Student: The target is a DUF2442 domain-containing protein from Alphaproteobacteria: MFESVIKAKHIDGYKIWLTFDDGSAGEIDLTRSLKNRGGVFRPLRNMEYFKKFKIENDTLSWNNGADLAPEFLYEMLKKETKNKTNLTKHA

The starting minibinder is: MSDERRELYAQRALRDLRELVRNATPEEKRRALEKYSDRYRLLFDTEAAYQAFVARLRRVVAAA

Co-folded model of the target and the binder:
Amino acid sequence: MFESVIKAKHIDGYKIWLTFDDGSAGEIDLTRSLKNRGGVFRPLRNMEYFKKFKIENDTLSWNNGADLAPEFLYEMLKKETKNKTNLTKHA
Amino acid sequence: MSDERRELYAQRALRDLRELVRNATPEEKRRALEKYSDRYRLLFDTEAAYQAFVARLRRVVAAA
Repeated sequence: MFESVIKAKHIDGYKIWLTFDDGSAGEIDLTRSLKNRGGVFRPLRNMEYFKKFKIENDTLSWNNGADLAPEFLYEMLKKETKNKTNLTKHA
Repeated sequence: MSDERRELYAQRALRDLRELVRNATPEEKRRALEKYSDRYRLLFDTEAAYQAFVARLRRVVAAA
């Protein structure tokens, strides 16, 4: 399994649209992931700091050295996509 | 995420770290350990699971 983020776009709040190199793309919401996190992640509770993300080393990264495992992001995307599919199944 | 998939990702991270620190200085080893500890923090749901993973990272660095 190969997980590499190639594009990221801020949507609103802690929601980001991600595109992976295998063509997978969609919205993830990092609100719960970052709530009450300390250390290198503490500055991300500030929205203006959070919004200044970049793609570095094939994943989301911030200038203070914080980054997120692309595997974690990929799993979150797959979970969000599966939930959306289930919700629209009856429409 | 299944425990099996989490372990697969953990094993890949440990292999990557091993290669990264193969010829690293002590300072580079410390930075690499910190980087990987932070990078994979959110992969683990509990503090206990995370600390077990960090212990594995420390062993990789110590063995290099």

Tutor: All structures and binding changes here are computational predictions rather than experimental observations.

Student: The first round changes tyrosine 40 to arginine and leucine 43 to valine in binder helix 2. Tyr40 rests against target Ala69 and Glu71, hydrogen-bonding to the latter, while Leu43 meets target Phe72. Do these substitutions make the association less stable?

Tutor: Yes, the predicted association becomes far less stable, so the starting design remains our reference. The variant cannot be placed reliably. Losing aromatic and hydrophobic surface may matter, but neither substitution can be blamed individually.

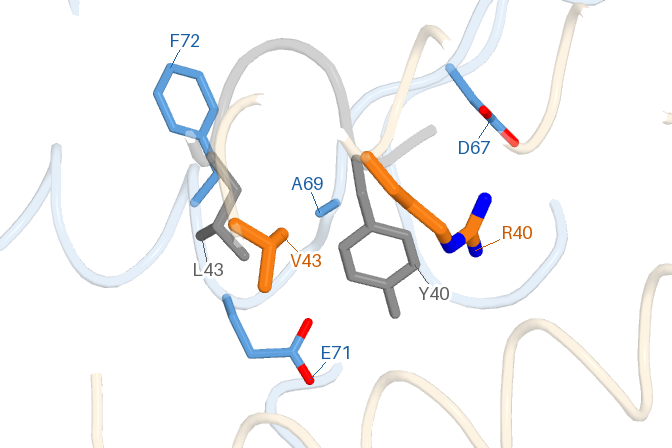
Tyrosine 40 to arginine and leucine 43 to valine, with old side chains gray, new ones orange, and target Asp67, Ala69, Glu71 and Phe72 blue. Only one of the repeated predictions is pictured each time, with dashes for its possible hydrogen bonds; only those that persist from model to model count as bonds in the text.

Student: Asp38, in binder helix 2, touches target Val40. Is aspartate 38 to arginine likely to make the binder stickier?

Tutor: No, likely less sticky, so the reference stays. The modelled arrangement is too uncertain to show why.

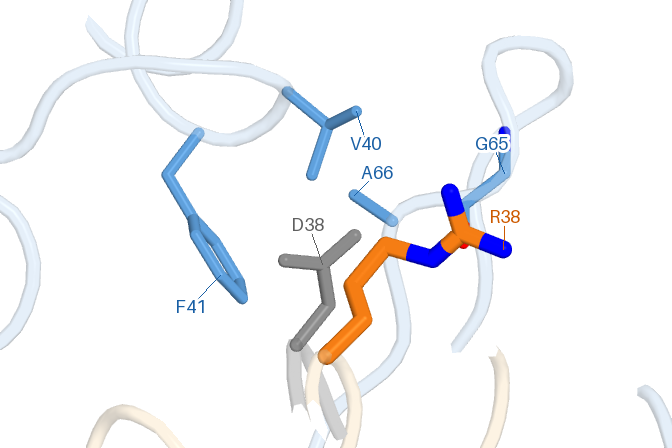
Aspartate 38 to arginine, with target Val40, Phe41 and Gly65.

Student: Asp16, in binder helix 1, has no consistent target contact. Is the binder improved by aspartate 16 to arginine?

Tutor: It appears so, by a large predicted margin, and this becomes the reference. Arg16 forms a salt bridge with target Glu71, and replacing a negative charge with a positive one near that glutamate probably explains the gain. Elsewhere, binder Asp38 trades target Val40 for Arg37 and Phe41, binder Arg41 settles against target Arg37, and binder Tyr40 loses target Glu71.

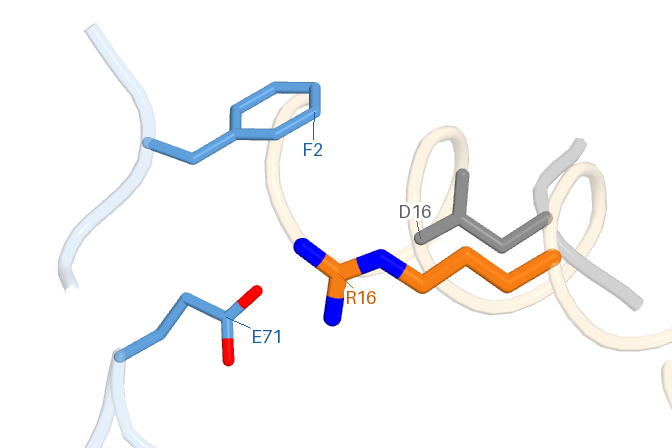
Aspartate 16 to arginine, with target Phe2 and Glu71.

Student: In binder helix 1, Leu8 has no regular partner, while Arg12 touches target Phe2 and pairs with Glu3. Summarise the binding consequence of leucine 8 to arginine with arginine 12 to asparagine.

Tutor: Enhanced predicted binding, and both substitutions enter the reference. Arg8 takes over the salt bridge to target Glu3, Asn12 only grazes target Met1, Phe2 and Glu71, and binder Tyr40 regains its packing and hydrogen bond with target Glu71. Relocating the charge may ease the fit, though the credit cannot be divided.

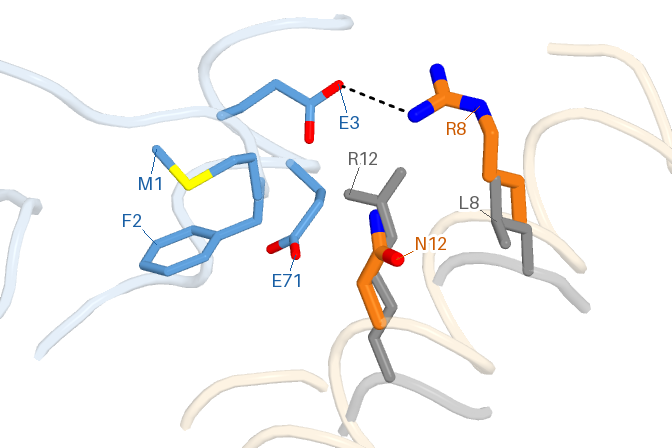
Leucine 8 to arginine and arginine 12 to asparagine, with target Met1, Phe2, Glu3 and Glu71.

Student: Binder Glu19, in helix 1, makes no lasting contact, while Asp38 touches target Phe41 and has a backbone hydrogen bond with target Arg37. I wonder whether glutamate 19 to arginine with aspartate 38 to arginine makes a weaker binder.

Tutor: Not weaker, just about equivalent in the prediction, so neither is kept. Arg19 reaches target Phe2, Arg38 keeps the backbone bond but leans on target Val40, and binder Asn12 engages target Phe2, Glu3 and Glu71. Gains and costs may cancel.

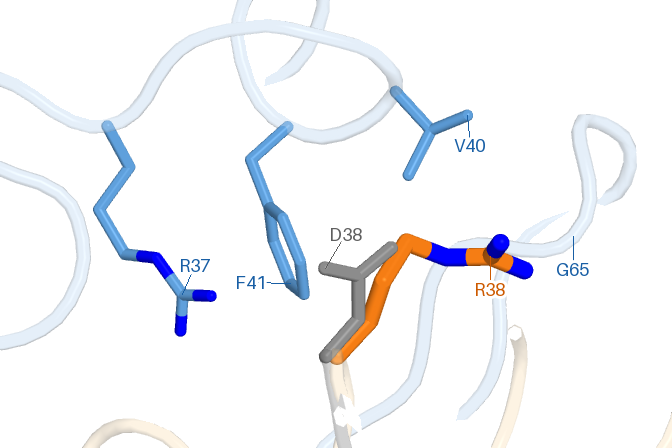
Aspartate 38 to arginine, with target Arg37, Val40 and Phe41.

Student: In binder helix 2, Lys35 pairs with target Asp67 and hydrogen-bonds to the Gly65 backbone, while Leu42 lies against target Ser33 and Phe72. Does lysine 35 to arginine with leucine 42 to proline strengthen binding?

Tutor: No, computed binding gets weaker, and the reference stands. Arg35 preserves lysine's interactions, while Pro42 keeps target Phe72 but loses Ser33. Proline tends to disrupt helices, making it the likelier culprit, though this pair alone cannot establish that.

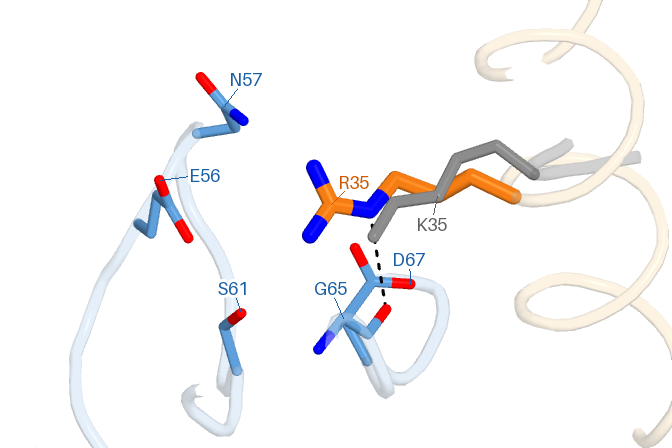
Lysine 35 to arginine, with target Asn57, Gly65 and Asp67.

Student: Does leucine 42 to proline alone, at that contact with target Ser33 and Phe72, make the association less stable?

Tutor: Yes, far less stable in the model, so it is dropped. Pro42 touches target Arg37 and Phe72, but probably sacrifices both leucine's reach and the helix's regularity. Binder Arg35 may have softened the damage in the previous round.

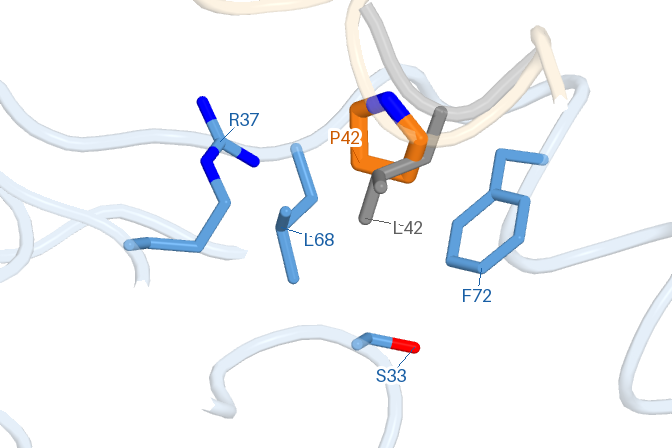
Leucine 42 to proline, with target Ser33, Arg37, Leu68 and Phe72.

Student: Binder Arg16 now lies against target Phe2 as well as pairing with Glu71. Is arginine 16 to histidine likely to make the binder stickier?

Tutor: No, likely much less sticky, so arginine stays. His16 holds no persistent target contact. Shorter and mostly uncharged, it presumably cannot replace the salt bridge, which agrees with arginine's advantage over aspartate here.

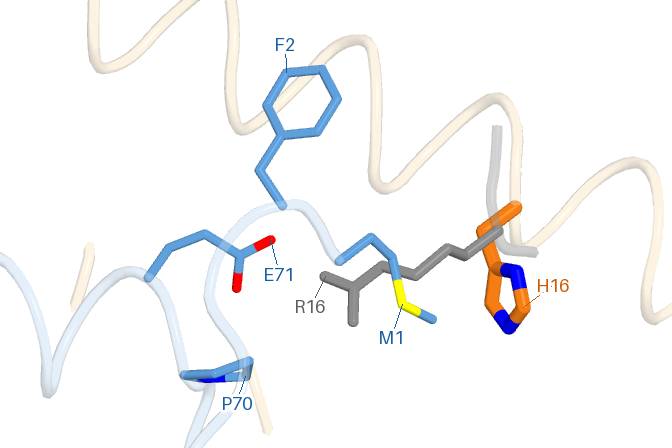
Arginine 16 to histidine, with target Phe2, Pro70 and Glu71.

Student: Arg39, in binder helix 2, sits against target Asp67 and Ala69, with a salt bridge to the former and a backbone-to-backbone hydrogen bond to the latter. Binder Leu43 meets target Phe72. Is the binder improved by arginine 39 to lysine with leucine 43 to methionine?

Tutor: It appears not; predicted binding worsens sharply, and both are discarded. No dependable bound arrangement emerges. Charge and hydrophobicity are conserved, so exact shape may matter at one or both positions.

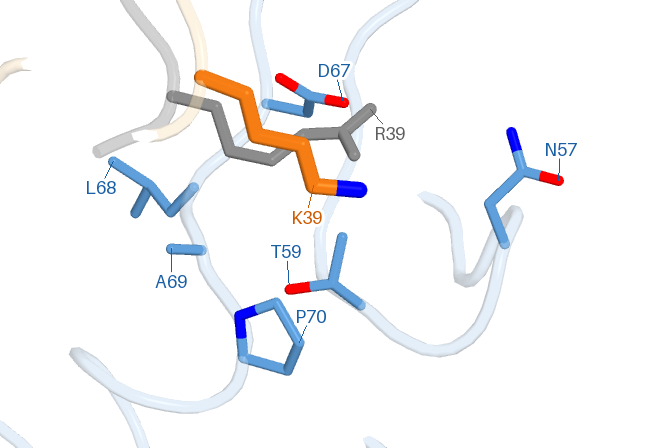
Arginine 39 to lysine, with target Asp67, Leu68 and Ala69.

Student: Arg5, in binder helix 1, lies along target Glu75 and forms a salt bridge with it, near the target's positive Lys78. Summarise the binding consequence of arginine 5 to leucine.

Tutor: Essentially unaltered predicted binding, so the reference holds. Leu5 just brushes target Glu75, and binder Arg8 loses its bridge to target Glu3. Less repulsion from target Lys78 might offset these losses.

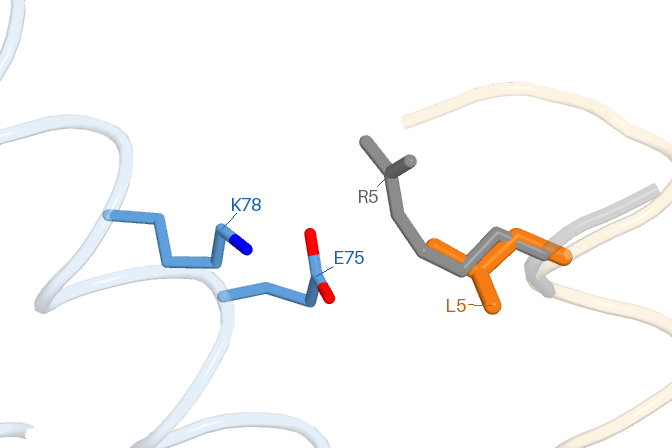
Arginine 5 to leucine, with target Glu75 and Lys78.

Student: Might you tell me whether arginine 5 to glycine, at the same contact with target Glu75, makes a weaker binder?

Tutor: Yes, a far weaker one is predicted, and Arg5 stays. Gly5 has no stable contact, binder Arg8 and Tyr9 lose target Glu3, and binder Asp38 loses its bond to target Arg37. Since leucine is tolerated, charge alone seems an unlikely explanation. Glycine may loosen the helix.

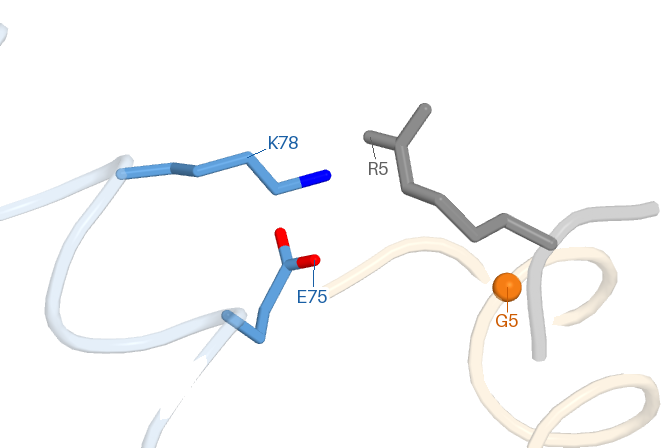
Arginine 5 to glycine, with target Glu75 and Lys78.

Student: Does leucine 42 to tyrosine, where the binder meets target Ser33 and Phe72, strengthen binding?

Tutor: No, modelled binding gets much weaker, so leucine remains. Tyr42 contacts target Ala69 and Phe72, and helix 1 contacts rearrange, with binder Arg16 replacing Arg8 at target Glu3. The larger ring may fit poorly and displace the binder.

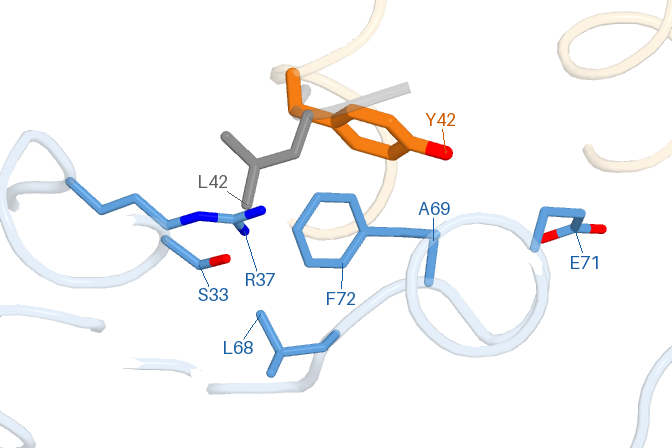
Leucine 42 to tyrosine, with target Ser33, Ala69 and Phe72.

Student: Tyr9, in binder helix 1, nestles against target Glu3, Glu71 and Glu75, hydrogen-bonding to Glu75. Does tyrosine 9 to arginine make the association less stable?

Tutor: Yes, it is expected to become far less stable, and the reference is unchanged. Arg9's contacts cannot be assigned with confidence. Even among glutamates, a positive charge apparently cannot stand in for the ring's packing and hydrogen bond.

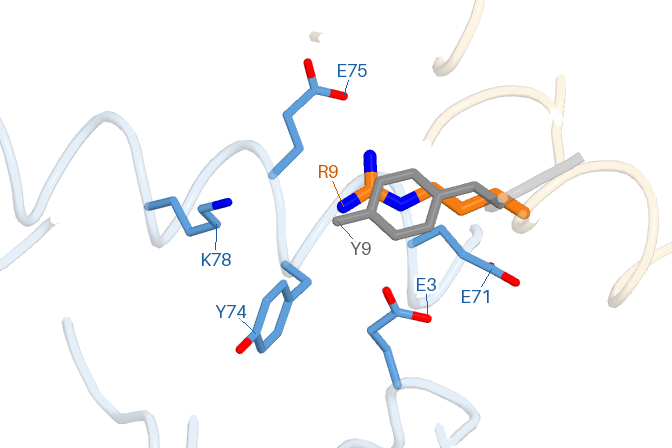
Tyrosine 9 to arginine, with target Glu3, Glu71 and Glu75.

Student: Binder Lys35 engages target Gly65 and Asp67, and binder Asp38 engages target Arg37 and Phe41. Is lysine 35 to arginine with aspartate 38 to arginine likely to make the binder stickier?

Tutor: No, likely far less sticky, so neither is adopted. Arg35 only skims target Asn57 and Asp67, while Arg38 shifts to target Val40 without the backbone bond. Binder Arg8 and Tyr9 also lose target Glu3. Neighbouring arginines may crowd or repel each other, but their separate effects are unclear.

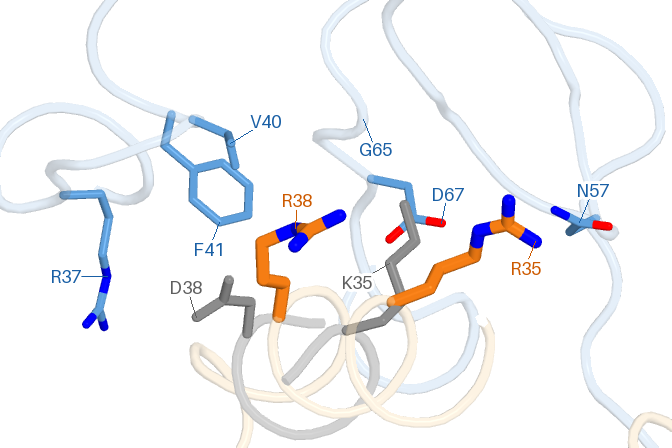
Lysine 35 to arginine and aspartate 38 to arginine, with target Arg37, Val40, Asn57 and Asp67.

Student: Binder Arg8 pairs with target Glu3. Is the binder improved by arginine 8 to lysine?

Tutor: It appears not; predicted binding hardly changes, and Arg8 stays. Lys8 finds no regular partner, suggesting that this salt bridge is dispensable, as the leucine at binder position 5 also implies.

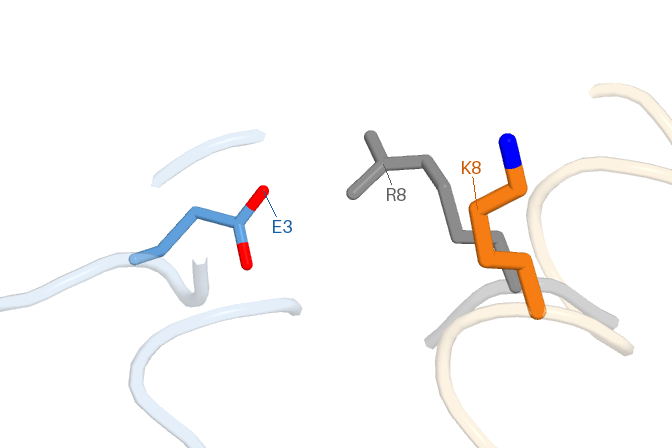
Arginine 8 to lysine, with target Glu3.

Student: Binder Leu42 touches target Ser33 and Phe72, while Gln51, in binder helix 3, has no consistent contact. Summarise the binding consequence of leucine 42 to proline with glutamine 51 to alanine.

Tutor: Greatly reduced predicted binding, so the reference stands. Pro42 retains only target Phe72, and Ala51 gains no partner. This resembles proline alone, with no evident rescue.

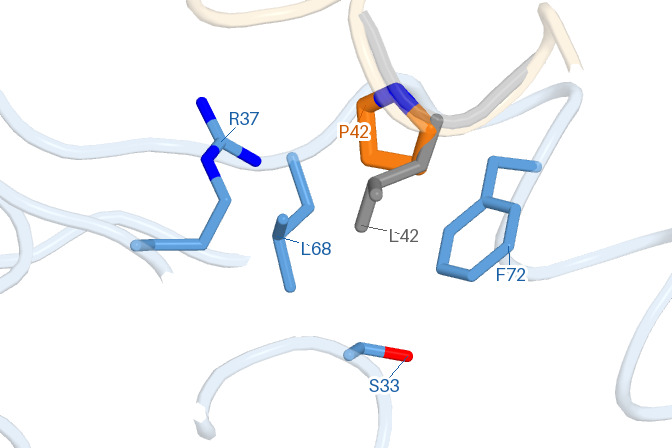
Leucine 42 to proline, with target Ser33, Arg37, Leu68 and Phe72.

Student: Binder Arg39 holds target Asp67 and Ala69, and binder Tyr40 holds target Ala69 and Glu71. I wonder whether arginine 39 to asparagine with tyrosine 40 to leucine makes a weaker binder.

Tutor: Yes, a much weaker binder by prediction, and neither is retained. Its placement is uncertain. Removing arginine's charge and tyrosine's hydroxyl-bearing ring could undermine this patch, though either loss might dominate.

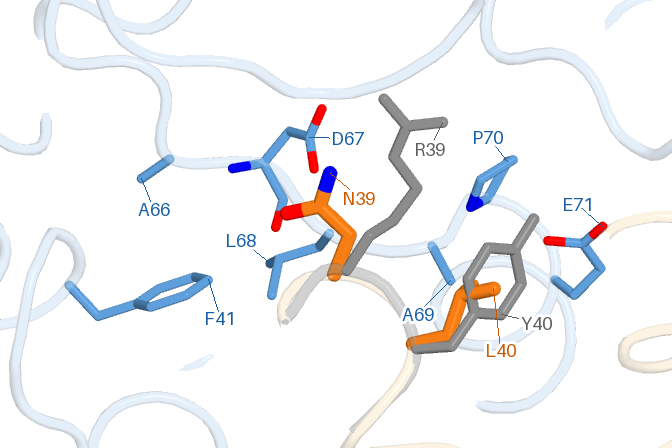
Arginine 39 to asparagine and tyrosine 40 to leucine, overlaid on the reference pose, with target Asp67, Ala69 and Glu71.

Student: Binder Tyr9 meets target Glu3, Glu71 and Glu75, and binder Lys35 meets target Gly65 and Asp67. Does tyrosine 9 to leucine with lysine 35 to arginine strengthen binding?

Tutor: No, computed binding gets far weaker, and the pair is dropped. There is no trustworthy complex to inspect. Losing tyrosine is a plausible cause, given the earlier result at position 9, but Arg35 may contribute.

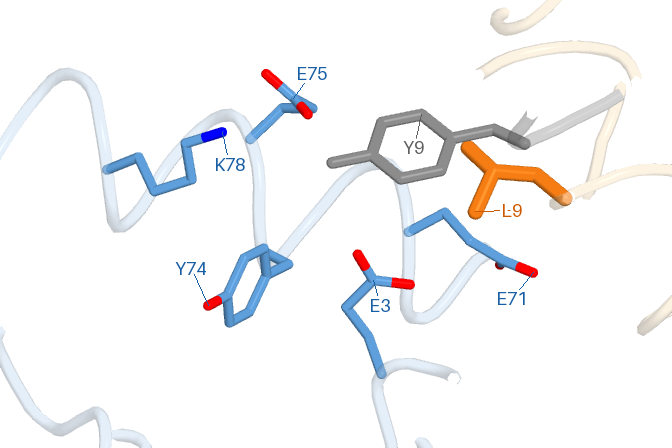
Tyrosine 9 to leucine, with target Glu3, Glu71 and Glu75.

Student: Which design is best overall?

Tutor: The one carrying aspartate 16 to arginine, leucine 8 to arginine and arginine 12 to asparagine. It has a confidently modelled interface and is predicted to bind far better than the start: MSDERRERYAQNALRRLRELVRNATPEEKRRALEKYSDRYRLLFDTEAAYQAFVARLRRVVAAA

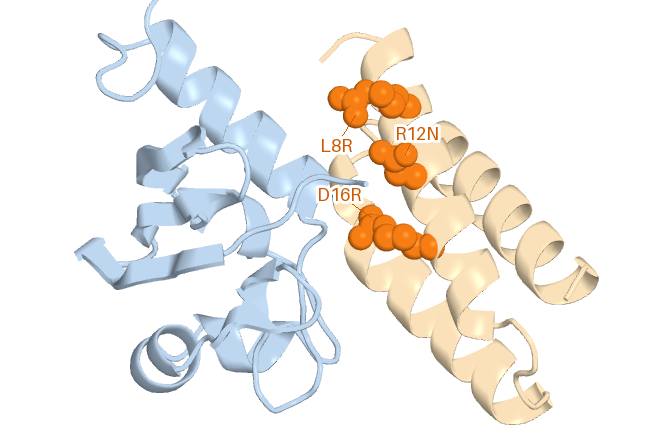
The whole final complex, with the target pale blue, the binder pale orange, and side chains that differ from the start as orange spheres.

Student: What does this target want from a binder?

Tutor: On binder helix 1, the predictions favor a long, positive side chain at 16 to reach target Glu71, and tyrosine at 9 against target Glu3, Glu71 and Glu75. Binder position 8 accepts arginine or lysine alongside Asn12, and position 5 accepts arginine or leucine but not glycine.

On binder helix 2, they favor leucine at 42 against target Phe72, avoiding proline and bulky tyrosine. They also support keeping binder Arg39 by target Asp67, Tyr40 by target Ala69 and Glu71, and Leu43 by target Phe72, although that evidence comes from paired substitutions. Positive charge seems to need precise placement: arginine helps greatly at binder position 16, but is best avoided at 9 and 38.